# Mutating a minibinder against a CpXC domain-containing protein

The target is a bacterial CpXC domain-containing protein.

Target sequence, possibly a single domain: MQIDCLSCGKSNEFLLPLWVVTTFKFNEDDTLSILHVKPLESLEDKLTDHKSLREISCKECGSNEIDIVFNEYENQDDDEVSALEGL

Starting binder sequence: SIRLYVILIFPFELGGRTHTVQIELEADEFERFIAALEEDPEAAPRAFPTLYERLYDAIAEVKRRE

Structure prediction before any mutation:
Amino acid sequence: MQIDCLSCGKSNEFLLPLWVVTTFKFNEDDTLSILHVKPLESLEDKLTDHKSLREISCKECGSNEIDIVFNEYENQDDDEVSALEGL
Amino acid sequence: SIRLYVILIFPFELGGRTHTVQIELEADEFERFIAALEEDPEAAPRAFPTLYERLYDAIAEVKRRE
């Protein structure tokens, strides 16, 4: 998978928001215990869902104008993959 | 090569209101964190001390404003 920021041109670091279900405990000594964390949507599922990939933003500039190209390594004989196919 | 980060959005209740804090992690660190919590949640603070400190500081800031 290749990702480019169309706003600043960077292609190396990107952010994906995940909402989590959490259980906290505040201990008597003012420390915090995190007892359970579960994302509402698995990271793997979110990365394979075309609409969820549009939530990705550039870490450098914060833009969500992102171009995503998927590379199919299993089909290496002819791997012309257009950016339109990655949307 | 691409580095993917996740923004974890943690909701919690304080003073009768819902608040959120956000923590940014590399995706592979997030998966290690979830695995550690599933195995032994009592040991996770020693394994991820910076993450716990960031969460505590963010929540403490919310508590100060209440």
């Amino acid at each position: 998978m290749q990702i480019d920021c169309l706003s600043c041109g960077k292609s190396n670091e990107f952010l994906l928001p995940l909402w989590v279900v959490t259980t906290f405990k505040f201990n008597e000594d003012d420390t915090l215990s995190i007892l359970h964390v579960k994302p509402l949507e698995s990271l793997e599922d979110k990365l394979t869902d075309h609409k969820s990939l549009r939530e990705i933003s550039c870490k450098e500039c914060g833009s969500n104008e992102i171009d995503i190209v998927f590379n199919e390594y299993e089909n290496q004989d002819d791997d012309e993959v257009s950016a339109l196919e990655g949307l | 090569s691409i580095r993917l980060y996740v923004i974890l959005i943690f909701p919690f209740e304080l003073g009768g209101r819902t608040h959120t804090v956000q923590i940014e992690l590399e995706a592979d660190e997030f998966e290690r964190f979830i695995a550690a919590l599933e195995e032994d949640p009592e040991a996770a603070p020693r394994a991820f001390p910076t993450l716990y400190e960031r969460l505590y500081d963010a929540i403490a800031e919310v508590k100060r404003r209440e």

All structures and binding effects here are computed predictions, not experimental measurements.

1. What does p.Tyr5Phe + p.Leu37Ala do to the binder, whose Tyr5 hydrogen-bonds to target Glu13 and whose Leu37 touches target Val37? The pair is predicted to be tolerated, and the starting design remains the current lead. Both interactions disappear, but Phe5 keeps the packing and the backbone hydrogen bonds to target Phe14 and Leu16, which may matter more.

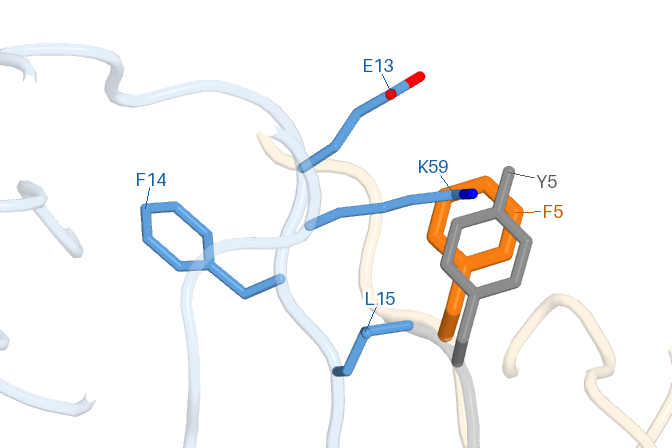
Binder p.Tyr5Phe near target Glu13, Leu15 and Lys59, with the old side chain gray, the new one orange and target residues blue. These views use one predicted model apiece and draw its polar contacts as dashes; the discussion ignores those that don't recur across predictions.

2. Binder Tyr5 and Glu24 meet target Leu15 and Lys59, while binder Pro41 grazes target Ile34; how does p.Tyr5Glu + p.Glu24Asp + p.Pro41Phe fare? It ranks about level and is not kept. The salt bridge to Lys59 passes from position 24 to Glu5, which lies near the target's like-charged Glu13, and Phe41 reaches target Leu35, His36 and Val37. Gains and losses may cancel.

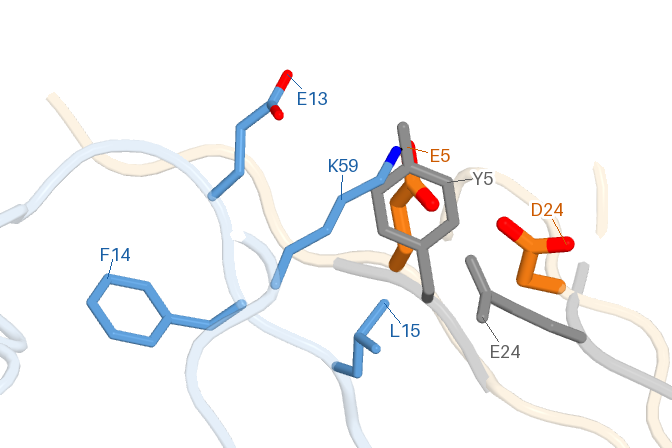
Binder p.Tyr5Glu + p.Glu24Asp near target Glu13, Leu15 and Lys59.

3. What follows from p.Leu55Gln, where the binder's third helix brushes target Leu32 and Ile34? Predicted binding is essentially unchanged, so Leu55 stays. Gln55 rests against Ile34, suggesting that this lightly engaged position accepts a polar side chain.

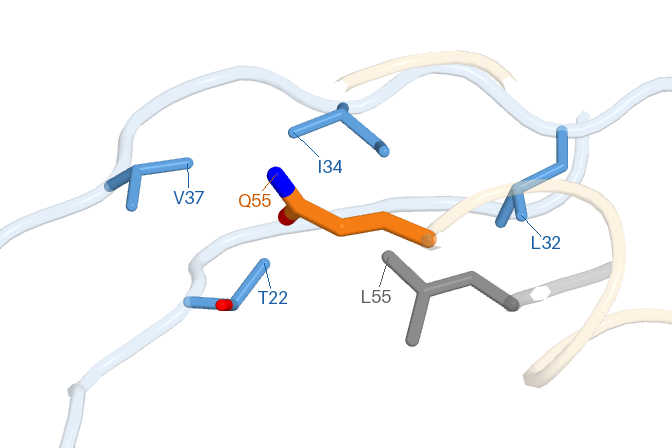
Binder p.Leu55Gln near target Leu32 and Ile34.

4. Ala60, in the same helix, has no lasting target contact; does p.Ala60Leu matter? This candidate ranks higher and becomes the current lead. Leu60 reaches target Leu32, and binder Leu14 now meets target Phe26. Although a few contacts elsewhere lapse, the larger side chain probably buries more hydrophobic surface.

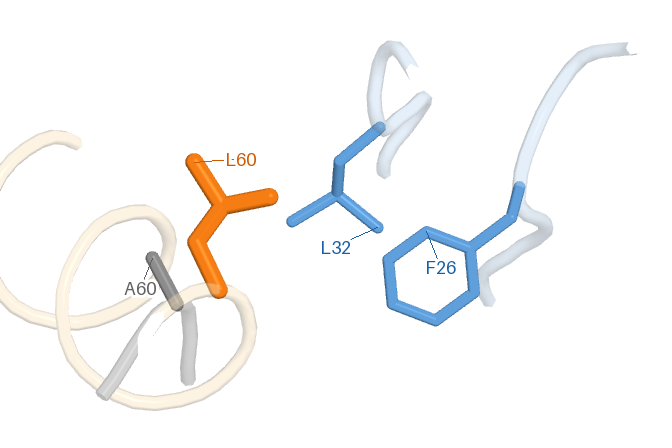
Binder p.Ala60Leu near target Phe26 and Leu32, with the old binder overlaid on the new pose.

5. In the binder's first strand, Ile7 and Ile9 pair with the target backbone from Leu16 to Val20, while helical Lys63 touches target Phe26. What comes of p.Ile7Val + p.Ile9Pro + p.Lys63Ala? Predicted binding is weaker, and the candidate is dropped. Backbone bonds to target Leu18 and Val20 vanish, and Ala63 loses its contact. Proline lacks an amide hydrogen and plausibly interrupts the pairing, though its effect is not isolated.

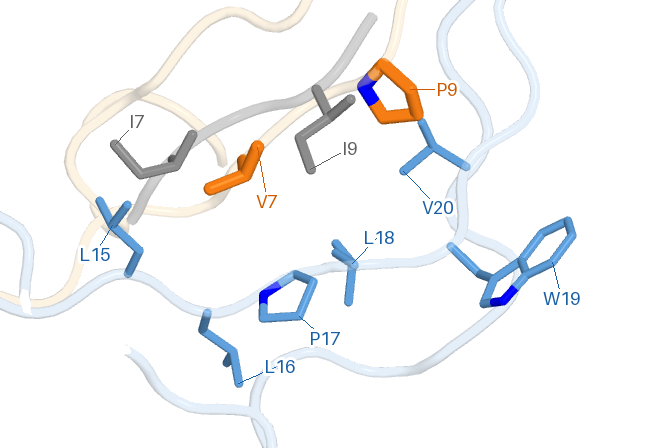
Binder p.Ile7Val + p.Ile9Pro along target Leu15 to Val20.

6. How does p.Ile9Val + p.Pro11Ala + p.Glu24Asp compare, given that Ile9 and Pro11 touch target Trp19 and Glu24 forms a salt bridge with target Lys59? It ranks lower and is set aside. The Trp19 contacts persist and Ala11 adds backbone bonds to target Val20 and Thr22, but the shorter Asp24 hardly reaches Lys59. Losing that bridge with no replacement may be the cost.

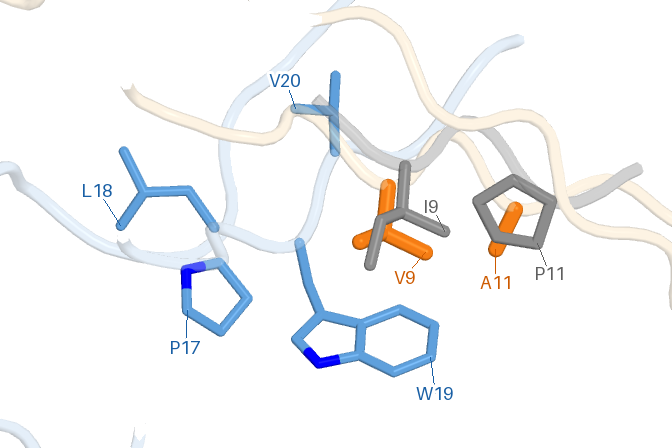
Binder p.Ile9Val + p.Pro11Ala along target Pro17 to Val20.

7. Binder Arg3 pairs with the backbone of target Asn12 and Phe14, and first-helix Phe30 and Leu37 together cover target Leu18, Pro39 and Leu43. What about p.Arg3Asp + p.Phe30Ile + p.Leu37Asp? The set is predicted to be damaging and is discarded. Asp3 keeps the pairing but sits near target Glu13, Ile30 retains only Leu43, and Asp37 makes little contact. Charge repulsion and thinner packing could both contribute.

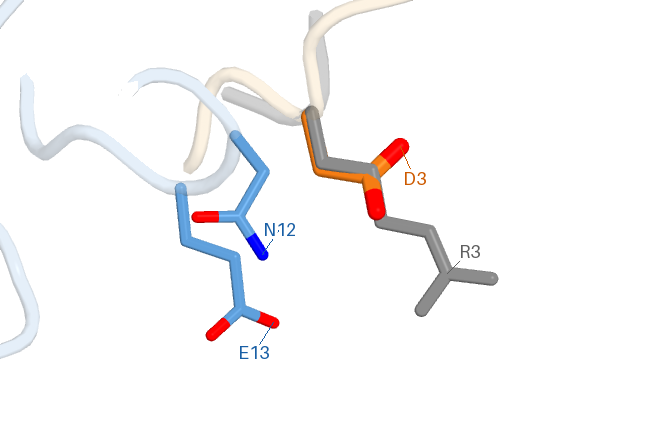
Binder p.Arg3Asp near target Asn12 and Glu13.

8. What happens with p.Leu4Glu, at a strand residue lying against target Phe14 and Leu47? The candidate ranks far lower, so Leu4 stays. No reliable bound arrangement emerges, leaving the new contacts unknown. Burying a charge among these hydrophobic side chains is probably costly.

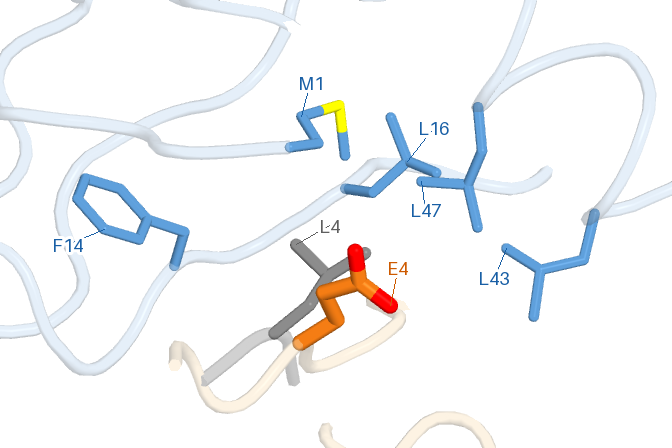
Binder p.Leu4Glu near target Phe14, Leu16, Leu43 and Leu47.

9. Binder Ile2 sits in a loop touching target Gln2, Ile3 and Phe14; how does p.Ile2His fare? It is predicted to be tolerated but is not adopted. His2 keeps the Ile3 and Phe14 contacts and hydrogen-bonds to the backbone of target Met1. A bond between presumably mobile chain ends may add little.

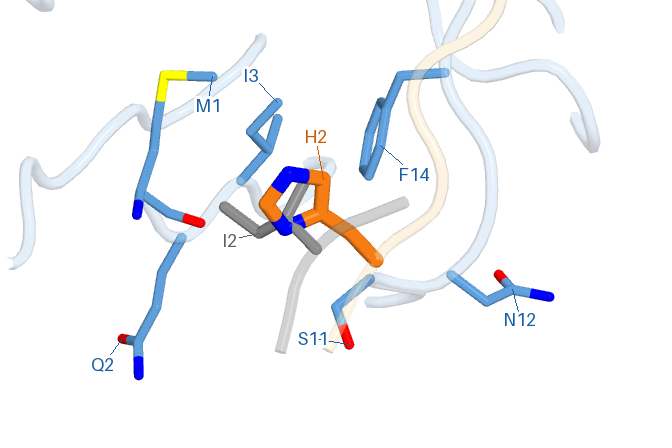
Binder p.Ile2His near target Met1, Ile3 and Phe14.

10. What does p.Ile2Ala + p.Ile7Val + p.Ile9Asn do, replacing that loop residue and the isoleucines against target Leu15 and Trp19? The candidate is predicted to bind more tightly and becomes the current lead. Ala2 still touches target Ile3 and Phe14, strand pairing holds, and Asn9 adds a hydrogen bond to the backbone of target Leu18. That bond may help, but no single mutation can take the credit.

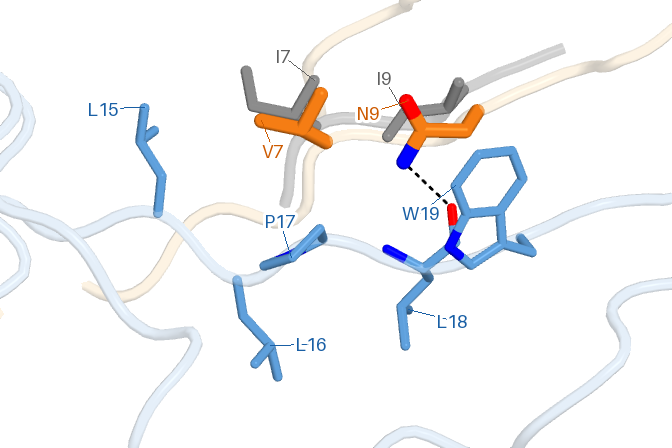
Binder p.Ile7Val + p.Ile9Asn along target Leu15 to Trp19.

11. Binder Arg3 pairs with the target backbone, Leu55 touches target Ile34, and Ile59 meets target Phe24 and Leu32. Where does p.Arg3Gln + p.Leu55Ile + p.Ile59Thr rank? Lower, so the current lead stands. All three positions keep their partners, but binder Leu60 loses Leu32. Polar Thr59 may suit this hydrophobic patch poorly.

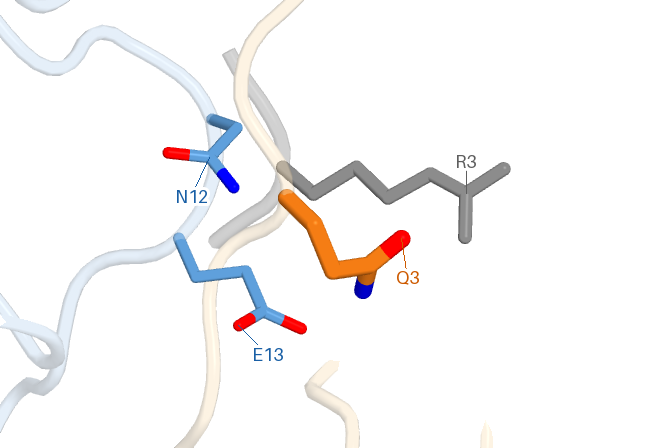
Binder p.Arg3Gln near target Asn12 and Glu13.

12. Starting from those same Arg3 and Ile59 contacts, what does p.Arg3Tyr + p.Ile59Met change? Predicted binding is about the same, and neither mutation is kept. Tyr3 preserves the backbone bonds, and Met59 still meets target Phe24 and Leu32, so another sizeable hydrophobic residue seems acceptable there.

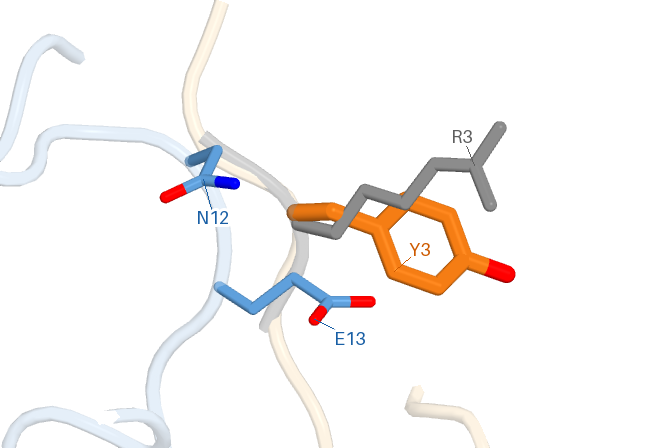
Binder p.Arg3Tyr near target Asn12 and Glu13.

13. How does p.Val7Ile + p.Leu55Ile + p.Leu60Phe fare, at residues touching target Leu15, Ile34 and Leu32 respectively? This candidate is predicted to bind more weakly and is dropped. Those contacts survive, and Phe60 also reaches target Asp30 and Thr31, while binder Tyr52 loses target Val37. The contacts offer no clear explanation.

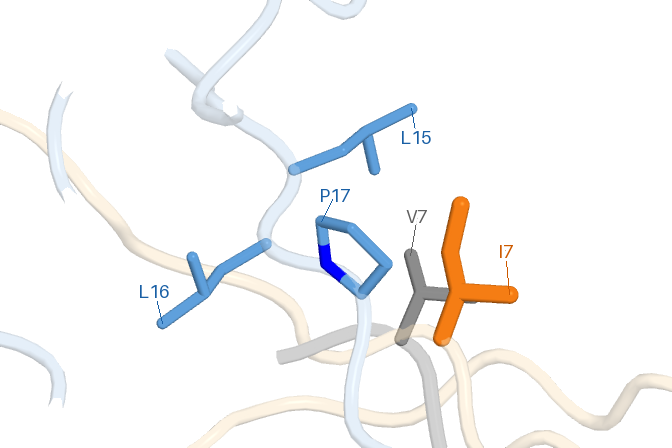
Binder p.Val7Ile near target Leu15, Leu16 and Pro17.

14. With binder Val7 against target Leu15, and binder Phe30 against target Leu18, Pro39 and Leu43, what follows from p.Val7Ile + p.Phe30Leu? Weaker predicted binding leaves the current lead in place. Ile7 makes the same contacts as valine, but Leu30 keeps only Leu18. Losing the ring's broad coverage is a plausible cause, though Ile7 may contribute.

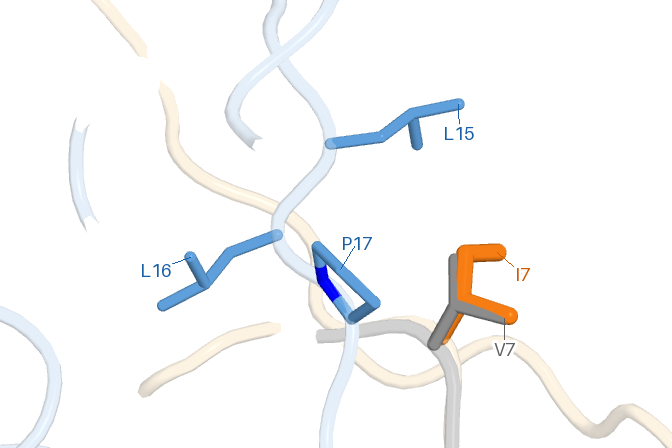
Binder p.Val7Ile beside target Leu15 to Pro17.

15. Binder Phe33 touches target Val37, and binder Tyr56 lies against target Leu32 and Ile34; what does p.Phe33Trp + p.Tyr56Arg do? These helix mutations are predicted to be advantageous together and enter the current lead. Trp33 spans target Val20, Val37 and Pro39, while Arg56 keeps the tyrosine's partners. The larger ring may fill the hydrophobic surface better, although neither mutation is tested alone.

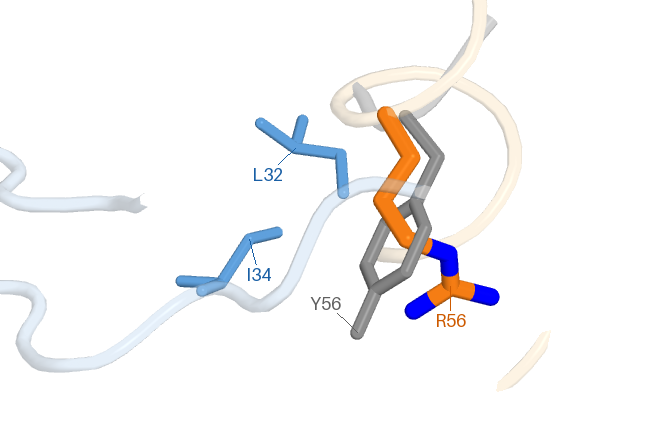
Binder p.Tyr56Arg near target Leu32 and Ile34.

16. What results from p.Phe10Arg + p.Thr20Val + p.Ile59Ala, where Phe10 touches target Val20 and Thr22, Thr20 grazes target Trp19, and Ile59 covers target Phe24, Phe26 and Leu32? Predicted binding is far weaker, and the set is discarded. The new valine rests on Trp19, but Arg10 keeps only target Val20 and Ala59 only Phe24. Lost hydrophobic packing and a poorly placed charge are likely contributors.

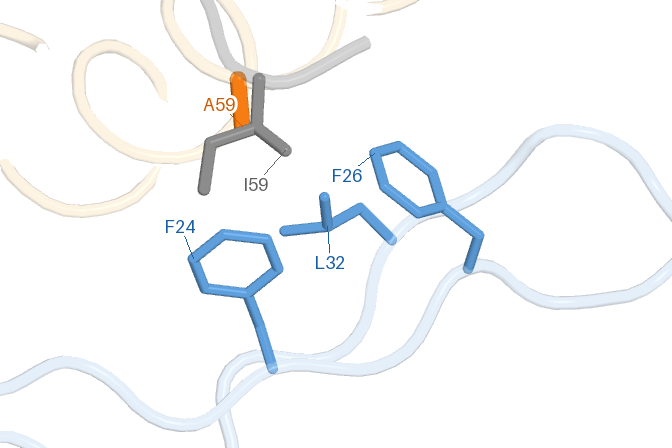
Binder p.Ile59Ala near target Phe24, Phe26 and Leu32.

The best design overall is candidate 15, which carries p.Ile2Ala + p.Ile7Val + p.Ile9Asn + p.Phe33Trp + p.Tyr56Arg + p.Ala60Leu. It ranks far higher than the start, and its interface is confidently predicted.

Final binder sequence: SARLYVVLNFPFELGGRTHTVQIELEADEFERWIAALEEDPEAAPRAFPTLYERLRDAILEVKRRE

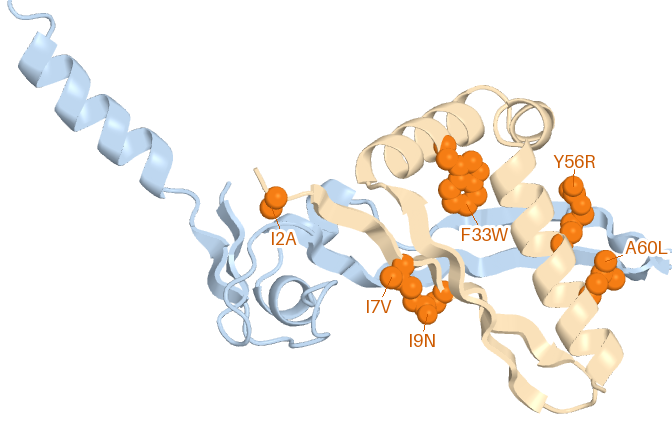
The final complex, with the target pale blue, the binder pale orange and side chains that differ from the start as orange spheres.

The predictions favor a binder whose residues 3, 5, 7 and 9 pair with the target backbone from Asn12 to Val20. Side chains at 3 and 5 can vary, and Val7 and Asn9 are favored in combination with Ala2. Position 4 appears to need a hydrophobic residue against target Phe14 and Leu47, and a salt bridge to target Lys59 seems worth keeping.

In the binder's helices, the predictions favor aromatic rings at 30 and 33 over target Leu18, Val20, Val37, Pro39 and Leu43. They also favor isoleucine or methionine at 59 and leucine at 60, facing the patch formed by target Phe24, Phe26 and Leu32. The clearest thing to avoid is an acidic residue at 4. Evidence from combined mutations also argues against proline at 9, arginine at 10, aspartate at 3 or 37, phenylalanine at 60, and small or polar residues at 59.